# Designing a minibinder around an exposed phenylalanine

A phenylalanine sits on a short helical stretch of the target, with glutamates to one side and a tyrosine and a lysine farther along the surface. The target is a ThuA-like domain-containing protein from Onygenales, and a 68-residue minibinder meets it with four strands. All structures and binding effects described here are computed, not measured.

Target sequence: MPVSVSTGMAATQHQKTILLLSLNKLSFFDEQYAKLTDLLASNAAIKSASSPSAALDFLSSNTPHAIIVTDEAIVEPENSSVLDKLISYACAGGIVVVGCHFSSFISPDEFESFFARWALPWKLGNYSRETVSVNHQVRGVDKVGLPAAYSQKAVFINNISPDAALYQVLPDPEDESFPSRYHGQTPVAYTKIGDGWLGYVGDVNAEAGSDLVIWKMCRL

Starting binder: MRKFEIDDDEDDDRKVVVRVKGGKLMVFVKDKDGEWHLYWYELDDDTDTDDEDIEELVEEIVKEVYDD

Modelled complex:
């Protein structure tokens, strides 16, 4: 039973809270992702955790509206308790989005192992720049305001079903590769985990389209 | 976990990030247009190469990729 907003403690922070989880934050992160954080801050209170103890302390006392995992350090053994907590949080109805530097610095073995922890069969896909189009079959995200299509350089997920591939490279009938070389791949995924959601944004260049995608995944 | 930023003080347009894990060297280079490139290498026989040796190797890799 959450504390009632009528007590005044939660009510003074009545906006939705987004936790940015940056377990290995690089010196240029704030500059690179300033547009994203400004966009998020327009609709939510932004809280940050930069160590496993800070993350666990925050989550022991708070239930944020969404958590954004900004780098690959979540896969490190010393952070395993944080990852366990994220999975529990999502299963209980939370929204977890992995993006920003996650795809930039994760290794192929870590990529597959990470998604296996979520009981997902996702594999590492291509690393390439493509124009991708929104897939209206994907549930759980309101597509109003999302770009119909945009270009990103991204680490793609492979072995993903269309019902989780929020953006796709559309087949080109003039392409000699039939089916598409991107069959079963997406740089942007969103799927249900228990009562909640896991999102993936593989963009490595902070494209404006990806900022909007993250914003909509977080249901702001 | 072994992860380094290698910056050129005189060329702020280029950024280099390095990760070493499990006998693998991952080198990430931001080019002059602001796009990241991933270079993946197997380290010979031994994952115990110290940070200084890794930095020297990475500097040679970056020179080869961006030799002007």
């Amino acid at each position: 039973m959450p504390v009632s907003v009528s007590t005044g403690m939660a009510a003074t922070q009545h906006q939705k809270t987004i936790l940015l989880l940056s377990l290995n934050k690089l010196s240029f992160f704030d500059e690179q992702y300033a547009k994203l954080t400004d966009l998020l801050a327009s609709n939510a209170a932004i809280k940050s955790a930069s160590s496993p103890s800070a993350a666990l302390d925050f989550l022991s006392s708070n239930t944020p509206h969404a958590i954004i995992v900004t780098d690959e350090a979540i896969v490190e053994p010393e952070n395993s308790s944080v990852l366990d907590k994220l999975i529990s949080y999502a299963c209980a109805g939370g929204i977890v989005v992995v993006g920003c530097h996650f795809s930039s610095f994760i290794s192929p073995d870590e990529f597959e192992s990470f998604f296996a922890r979520w009981a997902l069969p996702w594999k590492l896909g291509n690393y390439s720049r493509e124009t991708v189009s929104v897939n209206h079959q994907v549930r759980g995200v309101d597509k109003v305001g999302l770009p119909a299509a945009y270009s990103q350089k991204a680490v793609f997920i492979n072995n993903i079903s269309p019902d989780a591939a929020l953006y796709q490279v559309l087949p080109d009938p003039e392409d000699e590769s039939f089916p598409s070389r991107y069959h079963g791949q997406t740089p942007v995924a969103y799927t249900k985990i228990g009562d909640g959601w896991l999102g993936y944004v593989g963009d490595v260049n902070a494209e404006a389209g990806s900022d909007l995608v993250i914003w909509k995944m977080c249901r702001l | 976990m072994r992860k380094f930023e290698i910056d050129d003080d005189e060329d702020d347009d280029r950024k280099v990030v390095v990760r070493v894990k499990g006998g693998k060297l991952m080198v990430f280079v931001k080019d002059k247009d602001g796009e990241w490139h991933l270079y993946w290498y197997e380290l010979d026989d031994d994952t115990d190469t110290d940070d200084e040796d890794i930095e020297e190797l990475v500097e040679e890799i970056v020179k080869e990729v961006y030799d002007d």

That phenylalanine is target Phe105. Each trial makes changes to the parent sequence, meaning the best binder so far, and is compared with it. Both chains start with a Phe28, so watch which is meant.

## Across the binder's sheet

Trial 1. Binder Lys3 and Arg19 form salt bridges with target Glu72, binder Phe28 rests on target Ser104 and Phe105, and binder Leu38 meets target Tyr127. What follows from Lys3Gln, Arg19Tyr, Phe28Tyr and Leu38Gly?

Prediction: The variant comes out far behind. The binder shifts, and although its Tyr28 hydrogen-bonds to the backbone of target Val204, positions 3 and 19 lose their salt bridges. Poorer charge pairing probably contributes.

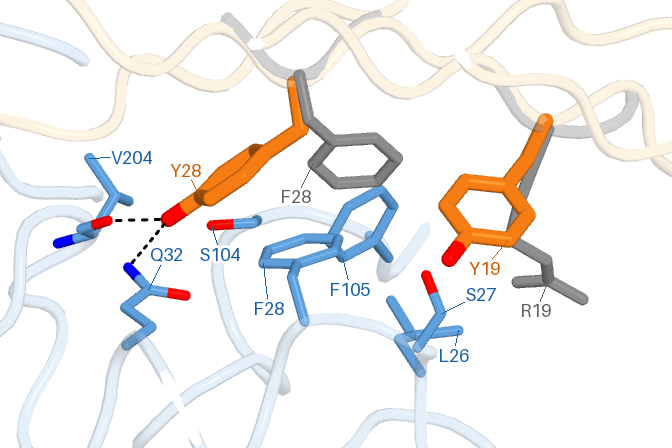
Phe28Tyr and Arg19Tyr near target Phe105 and Val204, with the old binder overlaid on the new pose (old side chains gray, new orange, target blue). Only one of the repeated predictions is pictured each time, with dashes for its possible hydrogen bonds; the discussion ignores those that don't recur across predictions.

Trial 2. On the fourth strand, binder Trp40 leans against target Pro108. How does Trp40Thr fare?

Prediction: It finishes about level, and the parent sequence stays. Thr40 makes no lasting contact, suggesting that the ring's contact with the proline is dispensable here.

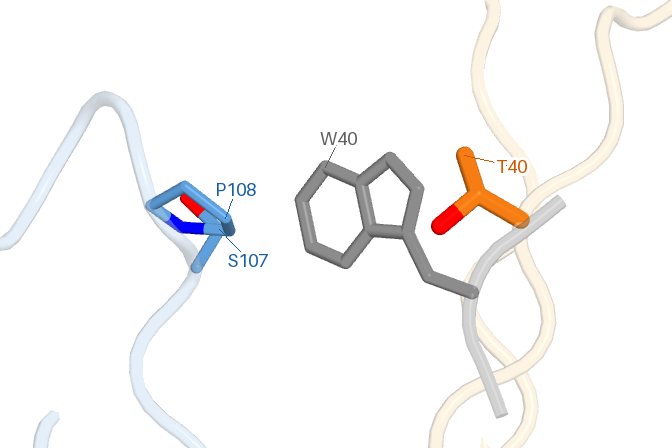
Trp40Thr beside target Ser107 and Pro108.

Trial 3. Binder Met1 touches target Glu76, binder Glu5 hydrogen-bonds to target Ser27, and binder Lys3 and Phe28 both meet target Phe105. What do Met1Gly, Lys3Ser, Glu5Asp and Phe28Leu do together?

Prediction: They put the design behind. Leu28 still reaches target Phe105, but Gly1 and Ser3 let go and Asp5 only grazes the surface. The shorter side chains may simply cover too little.

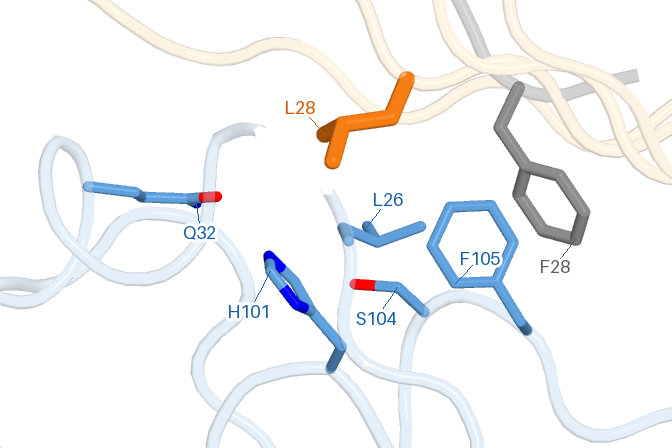
Phe28Leu near target His101, Ser104 and Phe105.

Trial 4. Binder Met1, Lys3 and Arg19 face the acidic patch of target Glu72, Glu76 and Glu110, while binder Glu35 pairs with target Arg129. What about Met1Arg, Lys3Glu, Arg19Glu and Glu35Ser?

Prediction: This set lands far behind. Arg1 pairs with target Glu72, but Glu19 brings a negative charge close to that same residue, and Glu3 and Ser35 have no steady partners. Repulsion and lost salt bridges are likely causes.

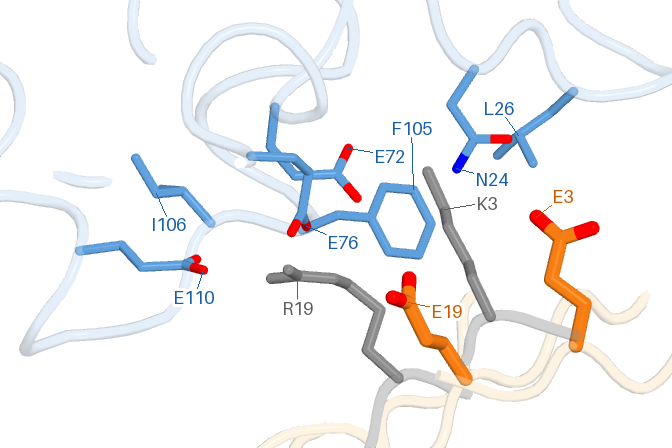
Arg19Glu and Lys3Glu facing target Glu72, Glu76 and Glu110.

Trial 5. Binder Glu5 holds target Ser27, binder Lys21 bridges target Glu76 and Glu110, binder Phe28 touches target Phe105, and binder Glu35 reaches target Arg129. Where do Glu5Lys, Lys21Arg, Phe28Tyr and Glu35Asp leave the design?

Prediction: It is roughly even with the parent sequence, which is retained. Arg21 keeps both bridges and Tyr28 hydrogen-bonds to target Gln32 and Val204, while Lys5 and Asp35 lose the old partners. Gains and losses may cancel.

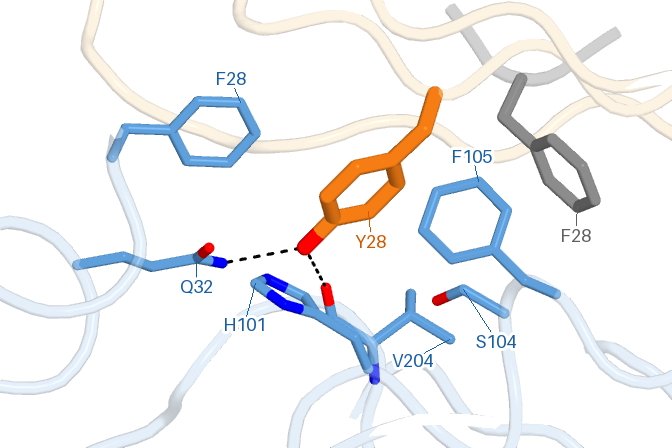
Phe28Tyr among target Gln32, His101 and Val204.

Trial 6. Binder Arg19 and Lys21 pair with the acidic patch, while binder Phe28 and Glu35 meet target Phe105 and Arg129, respectively. What happens with Arg19Glu, Lys21Leu, Phe28Val and Glu35Pro?

Prediction: The design falls far behind. It cannot be placed reliably on the target, so its contacts are unknown. Lost positive charge and a proline within a strand are both plausible liabilities.

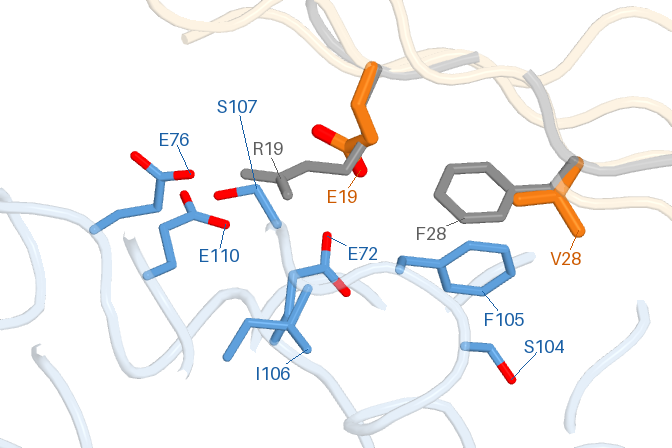
Arg19Glu and Phe28Val overlaid on the earlier pose, near target Glu72, Phe105 and Glu110.

## The outer strands

Trial 7. Binder Lys3 lies against target Leu26 and Phe105 and pairs with target Glu72. What does Lys3Val do alone?

Prediction: The two designs come out about level, and the lysine stays. Val3 only brushes target Leu26, but binder Met1 now reaches target Phe105, which may help compensate.

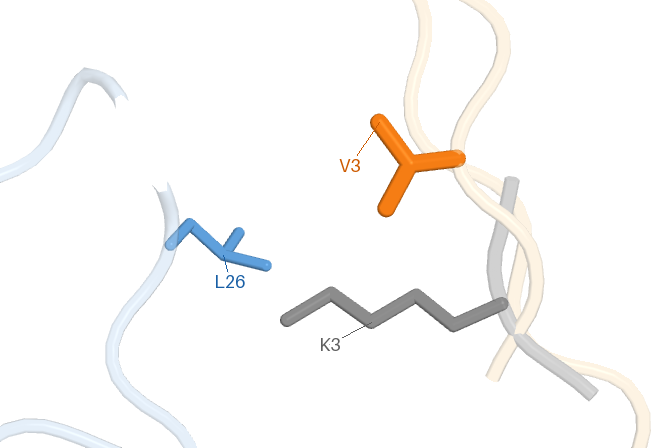
Lys3Val beside target Leu26, with the old binder overlaid on the new pose.

Trial 8. Binder Lys3 and Trp40 contact target Glu72 and Pro108, respectively, whereas binder Thr49 and Glu64 have no steady target partners. How do Lys3Ser, Trp40Thr, Thr49Leu and Glu64Asp compare?

Prediction: Together they come out behind. None of the new side chains holds the target, and binder Arg19 loses its bonds to target Glu76 and Phe105. That indirect loss may matter.

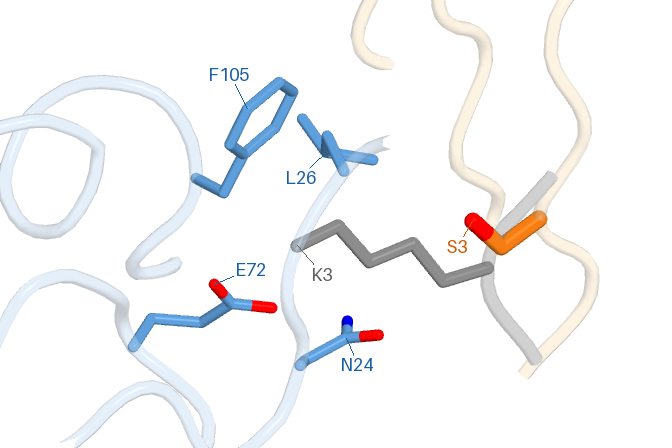
Lys3Ser near target Leu26, Glu72 and Phe105.

Trial 9. Binder Glu35 forms a salt bridge with target Arg129. What is the effect of Glu35Asn?

Prediction: This single change leaves the design far behind. Asn35 has no stable contact, and the binder's first strand loses some packing. Losing the charge may hurt, but the bridge alone is an incomplete explanation, since it also vanishes in trial 5.

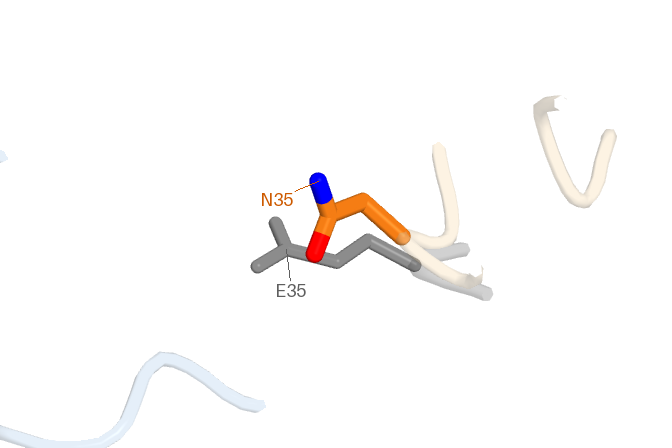
Glu35Asn with the old binder overlaid on the new pose and no target residue near enough to draw.

## The aromatic centre and the neighbouring strand

Trial 10. Binder Phe28 sits against target Ser104 and Phe105. What does Phe28Tyr do by itself?

Prediction: It comes out ahead and becomes the parent sequence. The ring keeps its contacts and adds target Phe28 and His101, with hydrogen bonds to target Gln32 and the Val204 backbone. Tyrosine seems to suit an aromatic site with polar partners within reach of its hydroxyl.

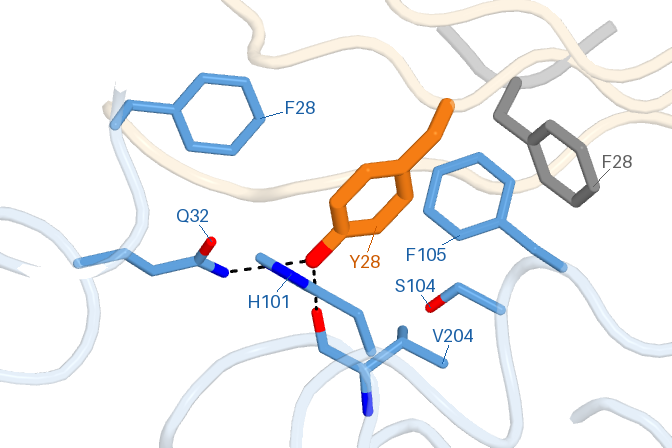
Phe28Tyr surrounded by target Phe28, Gln32, His101, Phe105 and Val204.

Trial 11. Binder Lys3 and Lys21 pair with the acidic patch, while binder Lys15 and Tyr28 touch target Phe28. What comes of Lys3Arg, Lys15Asp, Lys21Tyr and Tyr28Leu?

Prediction: The combination ends up far behind. No dependable bound arrangement emerges, so contacts cannot explain the result, though removing two lysines near an acidic surface could contribute.

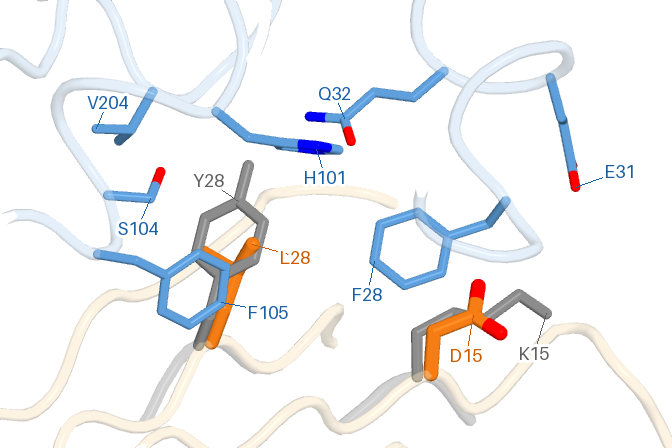
Tyr28Leu and Lys15Asp with target Phe28, Glu31 and Gln32.

Trial 12. Binder Trp36 touches target Phe28 and Gln32, binder His37 hydrogen-bonds to target Lys153, and binder Leu38 meets target Ser104 and Tyr127. Binder Gly22 has no steady partner. How do Gly22Asp, Trp36Phe, His37Asp and Leu38Ile fare?

Prediction: The variant moves ahead, and all four changes enter the parent sequence. Asp37 forms a salt bridge with target Lys153 and a hydrogen bond with target Tyr127. Phe36 keeps the backbone hydrogen bonds at its position, and Ile38 adds contact with target Val204. A better-matched fourth strand may outweigh placing Asp22 near target Asp109, but no single change can be credited.

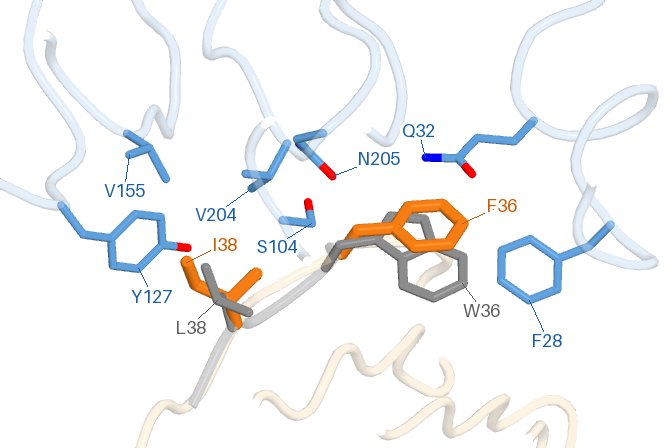
Trp36Phe and Leu38Ile near target Phe28, Tyr127, Val204 and Asn205.

## The acidic patch

Trial 13. Binder Arg19 bridges all three glutamates of the patch. Binder Lys15, Lys24 and Ile38 touch target Phe28, Pro108 and Tyr127, respectively. What results from Lys15Arg, Arg19Ala, Lys24Glu and Ile38Val?

Prediction: These changes come out behind. Arg15 gains a bridge to target Glu31 and Val38 stays in contact, but Glu24 only skims the proline and Ala19 retains just target Phe105. Losing the arginine's network is a likely cost.

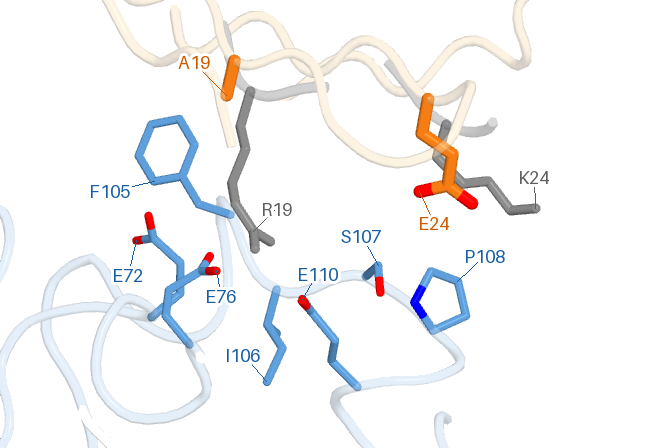
Arg19Ala and Lys24Glu near target Glu72, Phe105, Pro108 and Glu110.

Trial 14. Binder Lys3 still pairs with target Glu72 and touches target Phe105. Where does Lys3Asn place?

Prediction: It places behind the parent sequence. Asn3 trades those contacts for a hydrogen bond to target Asn24. Since valine is tolerated in an earlier parent sequence, nonpolar character may count here as well as charge.

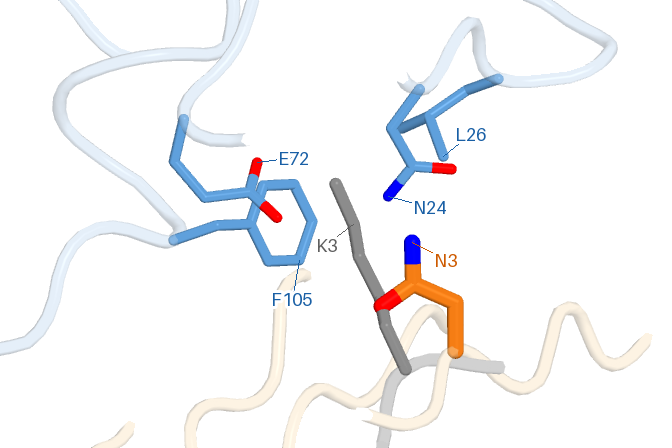
Lys3Asn beside target Asn24, Glu72 and Phe105.

Trial 15. Binder Arg19 engages the acidic patch, binder Glu35 and Asp37 pair with target Lys153, and binder Ile38 rests on target Tyr127. What do Arg19Tyr, Glu35Trp, Asp37Glu and Ile38Val bring?

Prediction: The design drops far behind. In a shifted pose, Tyr19 and Trp35 both meet target Phe28, while Glu37 and Val38 make backbone hydrogen bonds to target Lys153. These contacts apparently cannot replace the lost salt bridges.

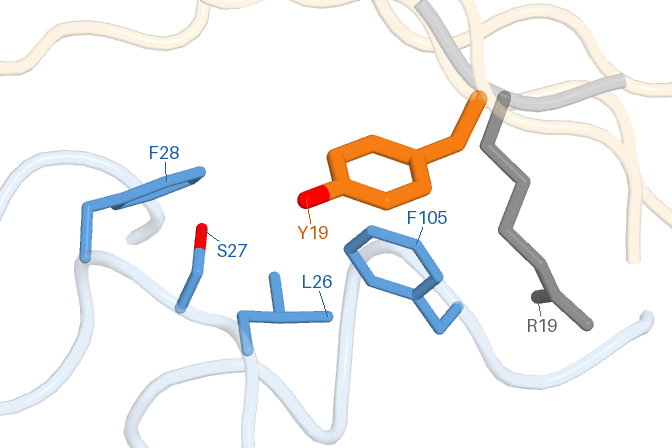
Arg19Tyr near target Leu26, Phe28 and Phe105, with the old binder overlaid on the new pose.

## The surface around target Val204

Trial 16. Binder Tyr28 lies among the target's rings and hydrogen-bonds to target Gln32 and Val204. What does Tyr28Leu do alone?

Prediction: It comes out about level, and the tyrosine is kept. Leu28 loses both hydrogen bonds but still touches target Phe28 and Phe105. Hydrophobic packing may suffice in this parent sequence.

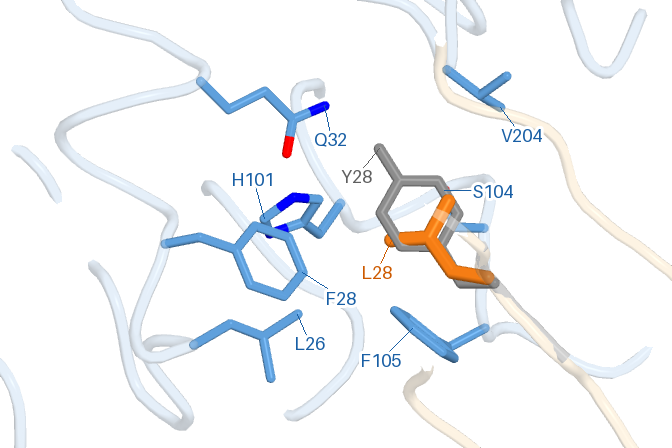
Tyr28Leu among target Phe28, Gln32, Phe105 and Val204.

Trial 17. Binder Arg19 bridges the acidic patch, binder Gly34 grazes target Asn205, and binder Phe36 and Ile38 touch target Phe28 and Tyr127, respectively. What about Arg19Tyr, Gly34Val, Phe36His and Ile38Tyr?

Prediction: This variant comes out far behind. His36 hydrogen-bonds to target Val204 and Asn205, and Tyr38 reaches target Val155, but Val34 finds no partner and Tyr19 forms no salt bridges. The missing arginine is again a suspect.

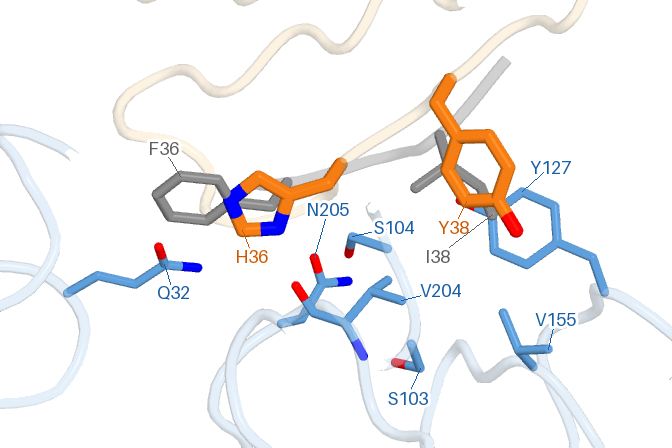
Phe36His and Ile38Tyr near target Tyr127, Val155, Val204 and Asn205.

## The whole interface

The best design comes from trial 12 and is far ahead of the start in the prediction, with a confidently modelled interface. It carries Gly22Asp, Phe28Tyr, Trp36Phe, His37Asp and Leu38Ile.

Final binder: MRKFEIDDDEDDDRKVVVRVKDGKLMVYVKDKDGEFDIYWYELDDDTDTDDEDIEELVEEIVKEVYDD

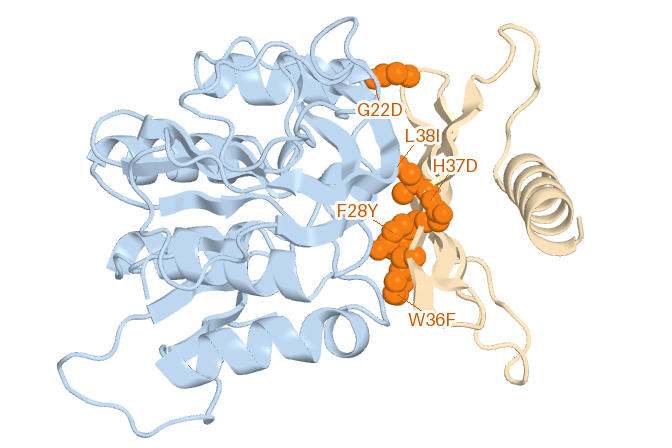
The final complex, with the target pale blue, the binder pale orange and side chains that differ from the start as orange spheres.

The predictions favor positive charge opposite the target's acidic patch, supplied by binder Arg19 and Lys21. Every variant lacking Arg19 falls behind, although none changes it alone. At binder position 3, lysine or valine serves, while asparagine is disfavored.

At the centre, they favor hydrophobic cover for target Phe28 and Phe105. Tyrosine at binder position 28 adds hydrogen bonds and beats phenylalanine, though leucine matches it in the final design.

Along the fourth strand, they favor acidic binder residues at 35 and 37 near target Lys153, with Phe36 and Ile38 providing nonpolar packing. The evidence for 36 to 38 applies to them as a group. For predicted binding, avoid asparagine at 35, shortening several contact residues at once, and placing acids opposite the target's glutamates.